The target is a BTB domain-containing protein from Anisakis simplex, possibly just one domain of it, and the binder is a nanobody. All structures and binding effects here are computed predictions, with no experimental measurements behind them.

Target sequence: MFSQPSMIEAEKGIIEIMDSDYISVRAMLEYMYCGSTVKIENNVESVLALSEKYAIKPLKEFCGNYLASKINTNNLGETAAIAEMYSSIPLIKRCARYLSENRISVLRSKGWEELKKHNPELAIRLLEHSM

Starting nanobody: QVQLAESGGGLVQPGGSLRLSCSASGGFFALLAVGWYRQAPGKQRELVASISSSRSNATNYADSVKGRFTISRDNVEKRVYLEMNNLKPEDTAVYYCNAEKFGTNYWGQGTQVTVSS

Co-folded model of the target and the binder:
Amino acid sequence: MFSQPSMIEAEKGIIEIMDSDYISVRAMLEYMYCGSTVKIENNVESVLALSEKYAIKPLKEFCGNYLASKINTNNLGETAAIAEMYSSIPLIKRCARYLSENRISVLRSKGWEELKKHNPELAIRLLEHSM
Amino acid sequence: QVQLAESGGGLVQPGGSLRLSCSASGGFFALLAVGWYRQAPGKQRELVASISSSRSNATNYADSVKGRFTISRDNVEKRVYLEMNNLKPEDTAVYYCNAEKFGTNYWGQGTQVTVSS
């Protein structure tokens, strides 16, 4: 479940990062003041990196939930790698759930073969959690 | 598809400094392992510095540049940097940005660095 950030703490964090990445900062501001997610959805990679760099937990959770909503057989391995990179336990669990519900398709996919090559420990953890 | 573009090369005197930049587009940048390579005329391309895709951003340097060069990355702006200090004539080369995603290598066009008095 996505939680809303404290407006004061979020505004302070935004002020500190206004000179970093205009597009990602604007996406964050539009989300916080207008409820619009369009710029986040178009820039999720940079917004996620920004949320991790400045420890903005509600924004990080929103990006994780967005990525989880887009999980498919072809991107499962990459999505799991992203979740590991940003230490997102909820996103890992969503990846494991997708694997459990789509096991044959995922295990036959090129994305899964690439995950096994490059991060076999993550592949094993996903299999274990999908049981 | 990952696309890479280098900038920041030029002519500098011995002992000087340059900062190379490599911008990346396509793919999820935080997952890329990125390196700087260089190739002097008549020589094979050699690794200069690399930075992993791991959370630690582990770095590795060629012995010839240790202590003089620093590699870093910015996942928000999707850039990798090579800070080159105390430059020597033997650092003269074309410098290439390289990114690796799941065994596939991507290369930039290269940027010339010339260290000459």
């Amino acid at each position: 479940m996505f939680s809303q950030p404290s407006m004061i703490e979020a505004e302070k964090g935004i002020i500190e990062i206004m000179d970093s990445d205009y597009i990602s900062v604007r996406a964050m501001l539009e989300y916080m003041y207008c409820g619009s997610t369009v710029k986040i959805e178009n820039n999720v990679e940079s917004v996620l990196a920004l949320s991790e760099k400045y420890a903005i937990k509600p924004l990080k959770e929103f990006c994780g939930n967005y990525l989880a909503s887009k999980i498919n057989t072809n991107n499962l391995g990459e999505t799991a790698a992203i979740a590991e990179m940003y230490s997102s336990i909820p996103l890992i669990k969503r990846c494991a759930r997708y694997l459990s519900e789509n096991r044959i398709s995922v295990l036959r996919s090129k994305g899964w073969e690439e995950l096994k090559k490059h991060n076999p420990e993550l592949a094993i953890r996903l299999l274990e959690h999908s049981m | 598809q990952v696309q890479l573009a280098e900038s920041g090369g030029g002519l500098v005197q011995p002992g000087g400094s340059l900062r190379l930049s490599c911008s990346a587009s396509g793919g999820f940048f935080a997952l890329l392992a990125v390196g700087w390579y260089r190739q002097a005329p008549g020589k094979q391309r050699e690794l200069v510095a690399s930075i992993s895709s791991s959370r630690s951003n582990a770095t590795n340097y060629a012995d010839s540049v240790k202590g003089r060069f620093t590699i870093s990355r910015d996942n928000v702006e999707k850039r990798v940097y090579l800070e080159m200090n105390n430059l020597k004539p033997e650092d003269t080369a074309v410098y290439y940005c390289n990114a690796e995603k799941f065994g596939t290598n991507y290369w930039g066009q290269g940027t010339q660095v010339t260290v000459s008095s």

The site is mostly helical, mixing the target's acidic Glu45 and Glu78 with nonpolar Ala81, Ile82 and Met85, along with Tyr86 and His118. Residues are numbered sequentially along each chain, not by an antibody scheme. Every replacement is made in the binder, on the best design so far, called the template.

What does glycine in place of Ala30, in CDR1, do to the strength of the complex?

Prediction: It weakens it, and the template stays. Alanine rests against the target's Tyr86, whereas glycine makes a backbone hydrogen bond to the target's Glu45. Contacts gained elsewhere do not compensate, perhaps because glycine loosens the loop.

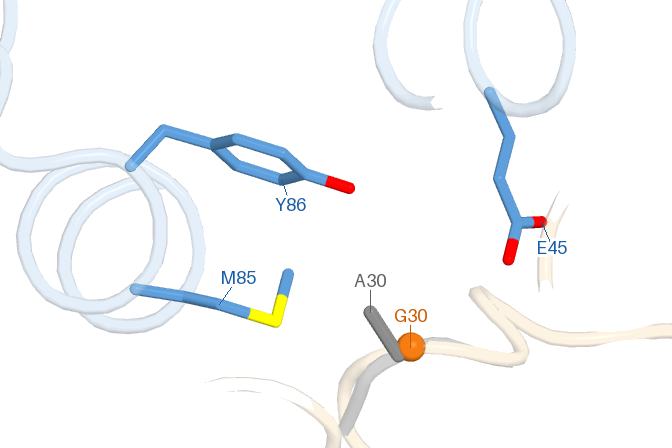
Glycine in place of Ala30 near Glu45, Met85 and Tyr86, with the old side chain gray, the new one orange and target residues blue. The close-ups each come from a single predicted structure, whose polar contacts are dashed; a bond that most other predictions lack is treated as absent in the text.

How does glutamine in place of Lys101, in CDR3, affect binding?

Prediction: Unfavourably, so it is dropped. A salt bridge with the target's Glu78 becomes a neutral hydrogen bond. Although binder Phe102 also reaches that glutamate now, the positive charge seems to matter.

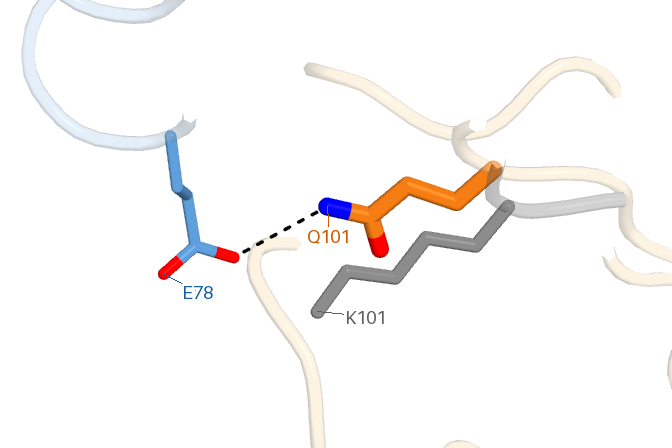
Glutamine in place of Lys101, with the target's Glu78.

With histidine in place of Phe28, in CDR1, does the variant bind more tightly than the template?

Prediction: No, less tightly, and phenylalanine remains. Both rings touch the target's Ile82, but histidine trades the target's Glu45 for Glu78. A smaller, more polar ring probably suits the greasy isoleucine less well.

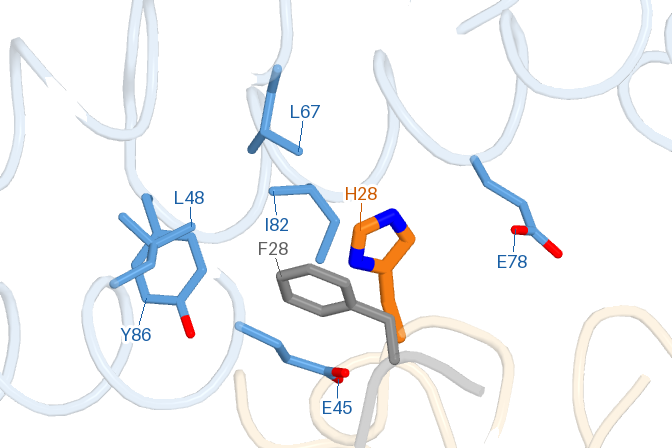
Histidine in place of Phe28, near the target's Glu45, Glu78 and Ile82.

Is threonine in place of Ser53, in CDR2, expected to enhance or reduce affinity?

Prediction: Neither, and the template stands. Both residues only graze the target's Met85, so the added methyl group appears to have little to do.

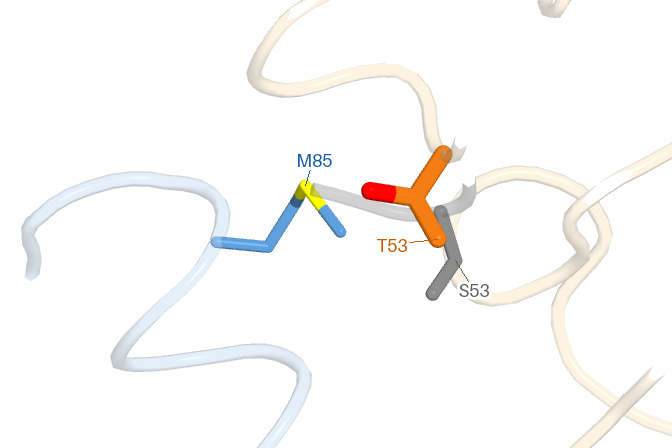
Threonine in place of Ser53, with the target's Met85.

How does a variant with leucine in place of Phe28 fare against the template?

Prediction: It fares far worse and is discarded. Phenylalanine lies against the target's Glu45 and Ile82, while the leucine variant cannot be placed reliably. Together with the histidine result, this suggests a need for a broad, nonpolar ring.

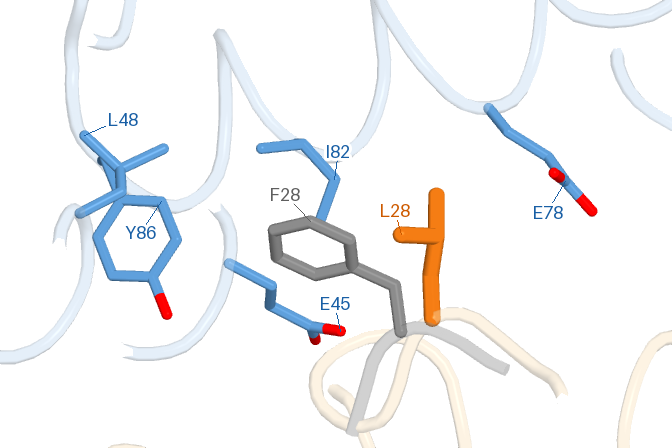
Leucine in place of Phe28, near the target's Glu45, Ile82 and Tyr86.

What do tyrosine in place of Phe29, in CDR1, and aspartate in place of Arg55, in CDR2, do to the complex?

Prediction: They weaken it, and neither is kept. In the template, Phe29 hydrogen-bonds through its backbone to the target's Glu45, and Arg55 touches the target's Met85 and hydrogen-bonds to its Ser87. The variant's position is uncertain. Aspartate may be unwelcome near the target's Glu84, but either replacement could be responsible.

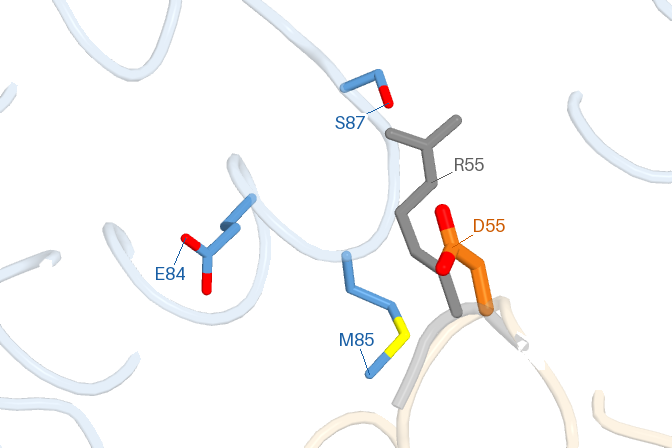
Aspartate in place of Arg55, laid onto the earlier design's pose near the target's Glu84, Met85 and Ser87.

What is the effect on binding of histidine in place of Leu31, in CDR1?

Prediction: Binding suffers greatly, so leucine stays. It nestles against the target's Glu78, Ala81 and Ile82, and no dependable arrangement emerges with histidine. A rigid polar ring probably fits this largely nonpolar patch poorly.

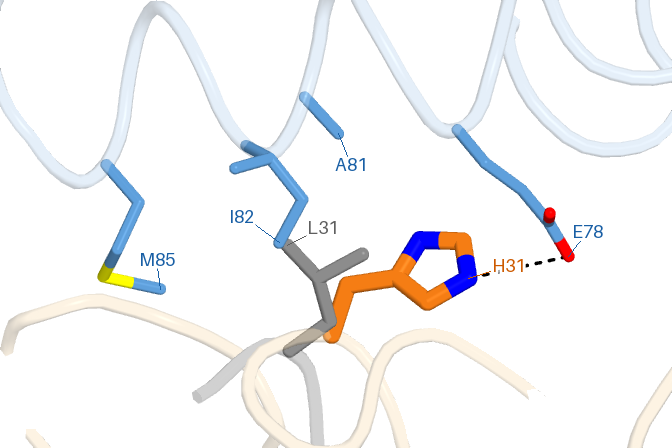
Histidine in place of Leu31, near the target's Glu78, Ala81 and Ile82.

With valine in place of Ala30 and leucine in place of Phe102, in CDR3, is binding tighter than the template's?

Prediction: No, about as tight, and the template is unchanged. Valine keeps the target's Tyr86 and adds its Met85. Leucine preserves a backbone hydrogen bond to the target's His118 but loses the packing against it. A gain may offset a loss, or both may matter little.

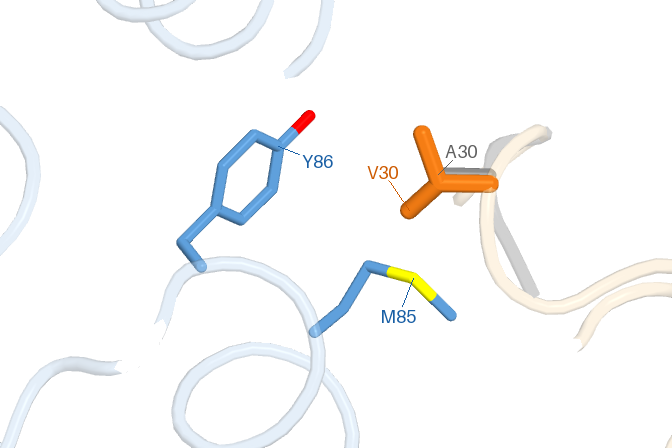
Valine in place of Ala30, with the target's Met85 and Tyr86.

Should lysine in place of Arg55 and glycine in place of Asn57, both in CDR2, raise or lower affinity?

Prediction: They should raise it, and both enter the template. Lysine still lies against the target's Met85, though the hydrogen bond to its Ser87 is gone, and binder Ser54 now meets Met85 too. Position 57 has no lasting target contact before or after. The loop may settle better around the methionine, but neither replacement can be credited alone.

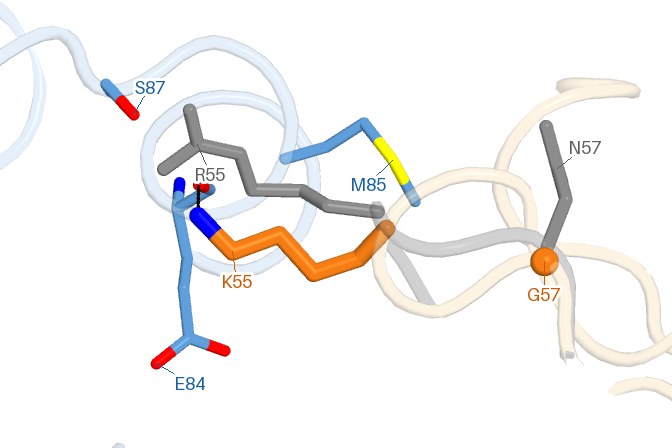
Lysine in place of Arg55 and glycine in place of Asn57, with the target's Glu84, Met85 and Ser87.

How does lysine in place of Phe29 compare with this new template?

Prediction: It fares far worse and is set aside. Phenylalanine's backbone bonds to the target's Glu45, while the lysine variant has no trustworthy placement. Lysine has the same backbone, so that contact does not explain the loss.

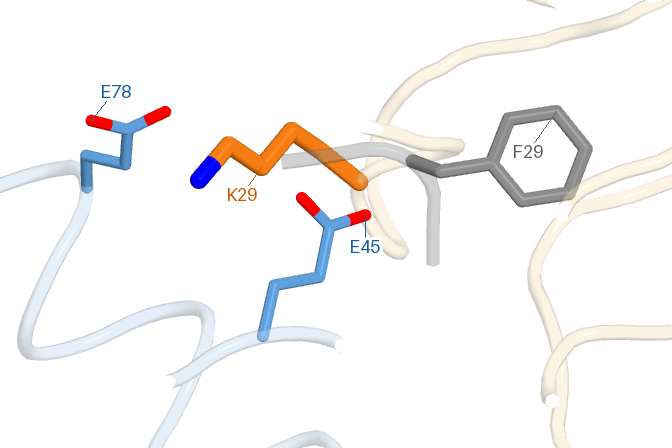
Lysine in place of Phe29, laid onto the earlier design's pose near the target's Glu45 and Glu78.

What do arginine in place of Phe29 and threonine in place of Phe102 do to the strength of the complex?

Prediction: They weaken it greatly, and both are dropped. In this template Phe102 leans on the target's Glu78, while Phe29 bonds to its Glu45. The variant's contacts cannot be read with confidence, and the loss of one ring cannot be separated from that of the other.

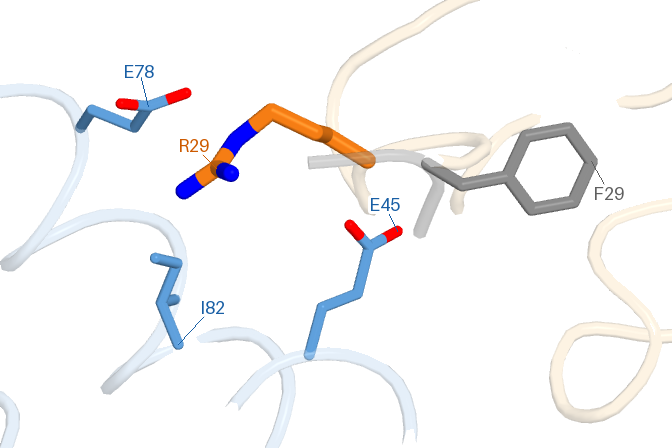
Arginine in place of Phe29, laid onto the earlier design's pose near the target's Glu45, Glu78 and Ile82.

How does asparagine in place of Phe29 affect binding?

Prediction: Very unfavourably, so Phe29 remains. Again the variant cannot be positioned reliably, leaving the bond to the target's Glu45 in doubt. Every alternative tried here is more polar than phenylalanine, whose nonpolar ring may help hold CDR1 in shape.

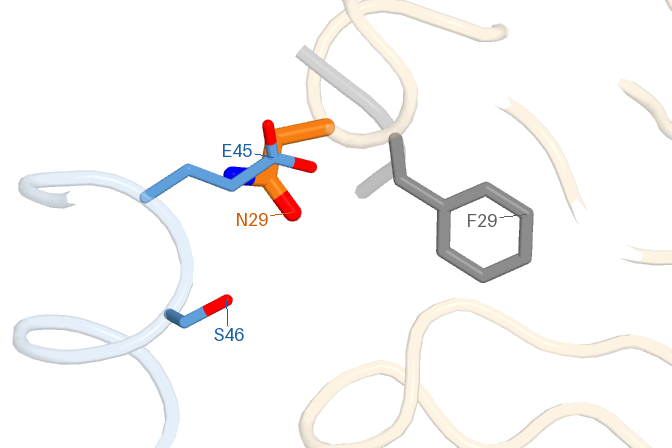
Asparagine in place of Phe29, laid onto the earlier design's pose near the target's Glu45 and Ser46.

Does phenylalanine in place of Ala30 give tighter binding than the template?

Prediction: No, much looser, and alanine stays. It now lightly brushes the target's Glu45, Met85 and Tyr86, whereas the variant finds no convincing fit. The gap probably cannot hold a ring.

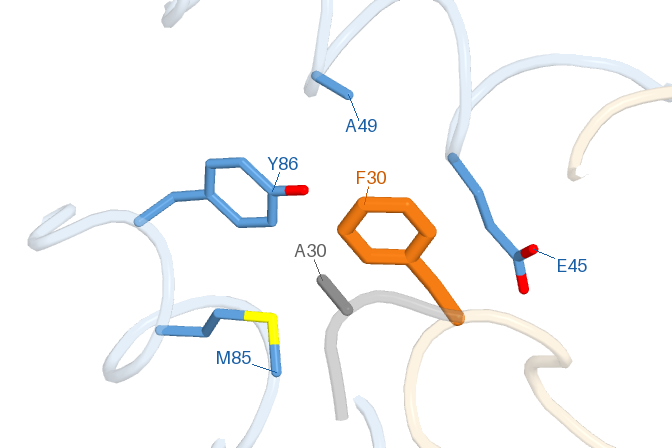
Phenylalanine in place of Ala30, near the target's Glu45, Met85 and Tyr86.

Are tryptophan in place of Ala30 and histidine in place of Lys101 expected to enhance or reduce affinity?

Prediction: To reduce it sharply, so neither is kept. The binding arrangement becomes uncertain. Tryptophan could crowd alanine's gap beside the target's Met85 and Tyr86, and mostly uncharged histidine is a poor substitute in the salt bridge to its Glu78. Either could contribute.

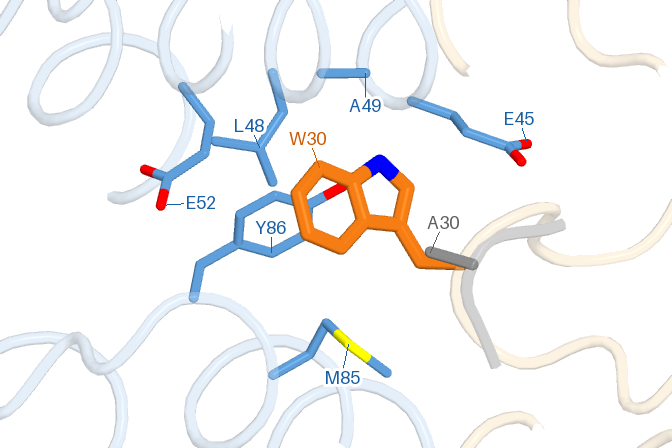
Tryptophan in place of Ala30, laid onto the earlier design's pose near the target's Glu45, Met85 and Tyr86.

How does serine in place of Gly27, in CDR1, fare against the template?

Prediction: About equally, and it is not adopted. Glycine skims the target's Glu45, and serine skims its Glu78 as well. Binder Phe28 gains contact with the target's Leu67 and a backbone hydrogen bond to Glu78, without evident benefit.

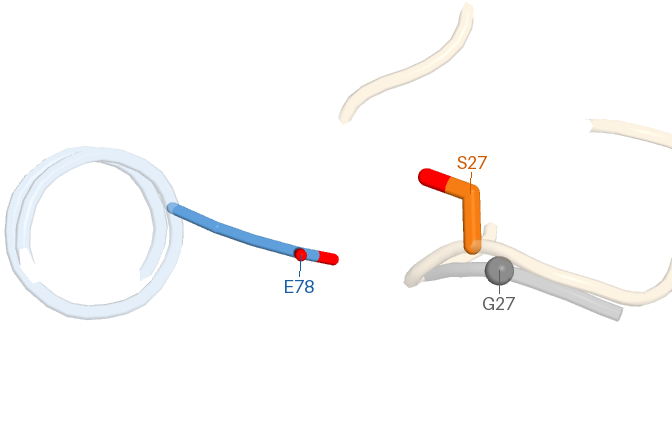
Serine in place of Gly27, with the target's Glu78.

What do tyrosine in place of Phe28 and phenylalanine in place of Lys101 do to the complex?

Prediction: They weaken it, and the template holds. Tyrosine keeps the target's Glu45 and Ile82, exchanging its Tyr86 for Leu67 and Glu78. Phenylalanine at 101 touches Glu78 but cannot form a salt bridge, and binder Leu31 loses the target's Met85. The missing charge is a plausible cause, as with glutamine, though tyrosine may share the blame.

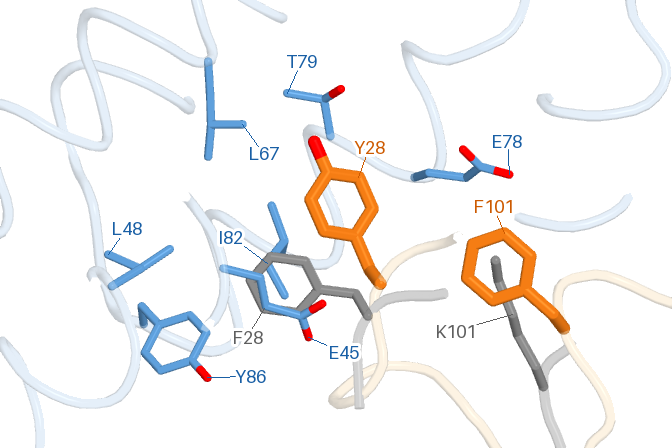
Tyrosine in place of Phe28 and phenylalanine in place of Lys101, near the target's Glu45, Leu67, Glu78 and Ile82.

What is the effect of proline in place of Gly27 and lysine in place of Gly103, in CDR3?

Prediction: Binding is essentially unaltered, and neither is carried forward. Proline, like glycine, only grazes the target's Glu45, and lysine gives up glycine's faint touch on its His118. Nearby contacts reshuffle, but both positions seem peripheral.

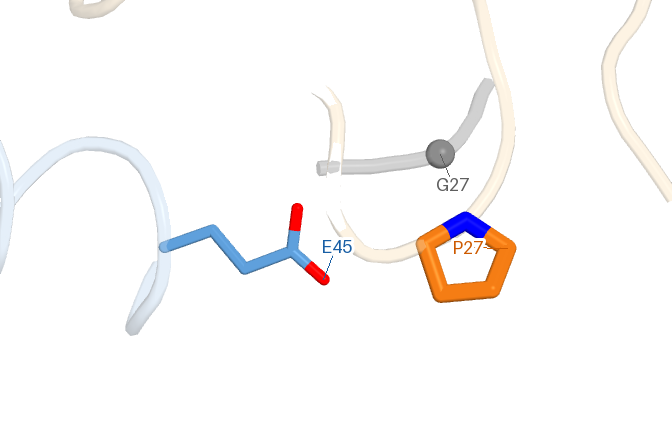
Proline in place of Gly27, with the target's Glu45.

With tryptophan in place of Phe102, does the variant bind more tightly than the template?

Prediction: Yes, more tightly, and it becomes the template. Phenylalanine rests on the target's Glu78, whereas tryptophan also spans its Ala81, Glu114, Leu115 and His118, with a backbone hydrogen bond to His118. The larger ring probably fills the space between these helical stretches. Binder Phe28 also gains the target's Leu67 and Glu78, and binder Ala30 bonds to its Glu45, while binder Leu31 and Lys78 lose touch with its Met85 and Glu45 respectively.

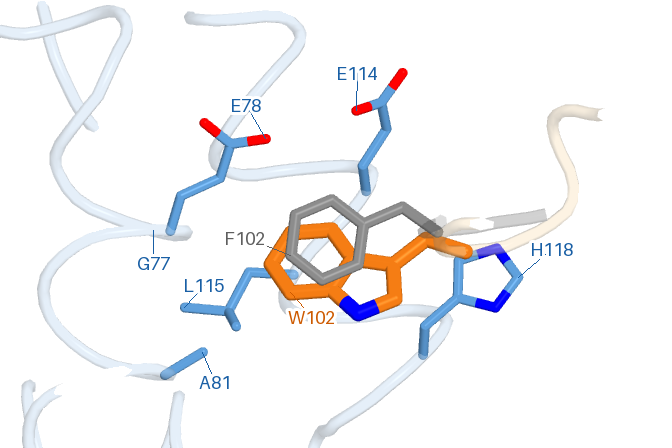
Tryptophan in place of Phe102, near the target's Glu78, Ala81, Glu114, Leu115 and His118.

The best design overall carries Lys55, Gly57 and Trp102. It is predicted to bind far better than the starting nanobody, with moderate confidence in the modelled interface.

Final sequence: QVQLAESGGGLVQPGGSLRLSCSASGGFFALLAVGWYRQAPGKQRELVASISSSKSGATNYADSVKGRFTISRDNVEKRVYLEMNNLKPEDTAVYYCNAEKWGTNYWGQGTQVTVSS

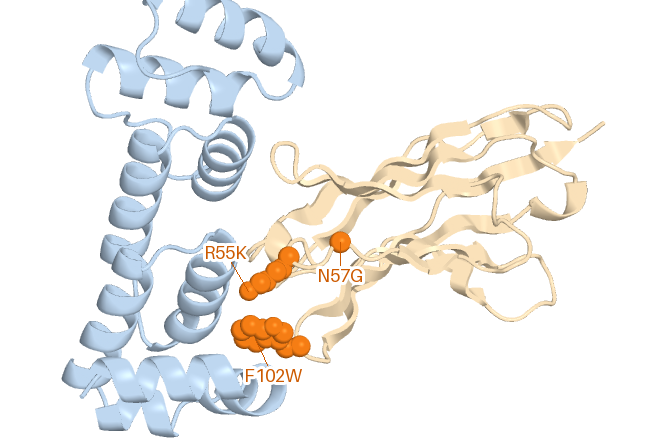
The whole final complex, with the target pale blue, the binder pale orange and the side chains that differ from the start as orange spheres.

For this target, the predictions favor a largely nonpolar CDR1: phenylalanine at 28 against the target's Leu67 and Ile82, phenylalanine at 29, and leucine at 31 against its Ala81 and Ile82. Position 30 suits a small side chain such as alanine, with the backbone at 29 and 30 bonding to the target's Glu45. In CDR3, they favor lysine at 101 to pair with the target's Glu78 and tryptophan at 102 to reach its Leu115 and His118. In CDR2, Lys55 beside the target's Met85 is favored together with Gly57. Framework Val76, never varied, adds contact with the target's Asp21, Ala49 and Leu50.

Binder positions 27, 53 and 103 appear tolerant of the replacements tried. The predictions argue against histidine or leucine at 28, polar or charged residues at 29, glycine or large rings at 30, histidine at 31, and giving up the positive charge at 101.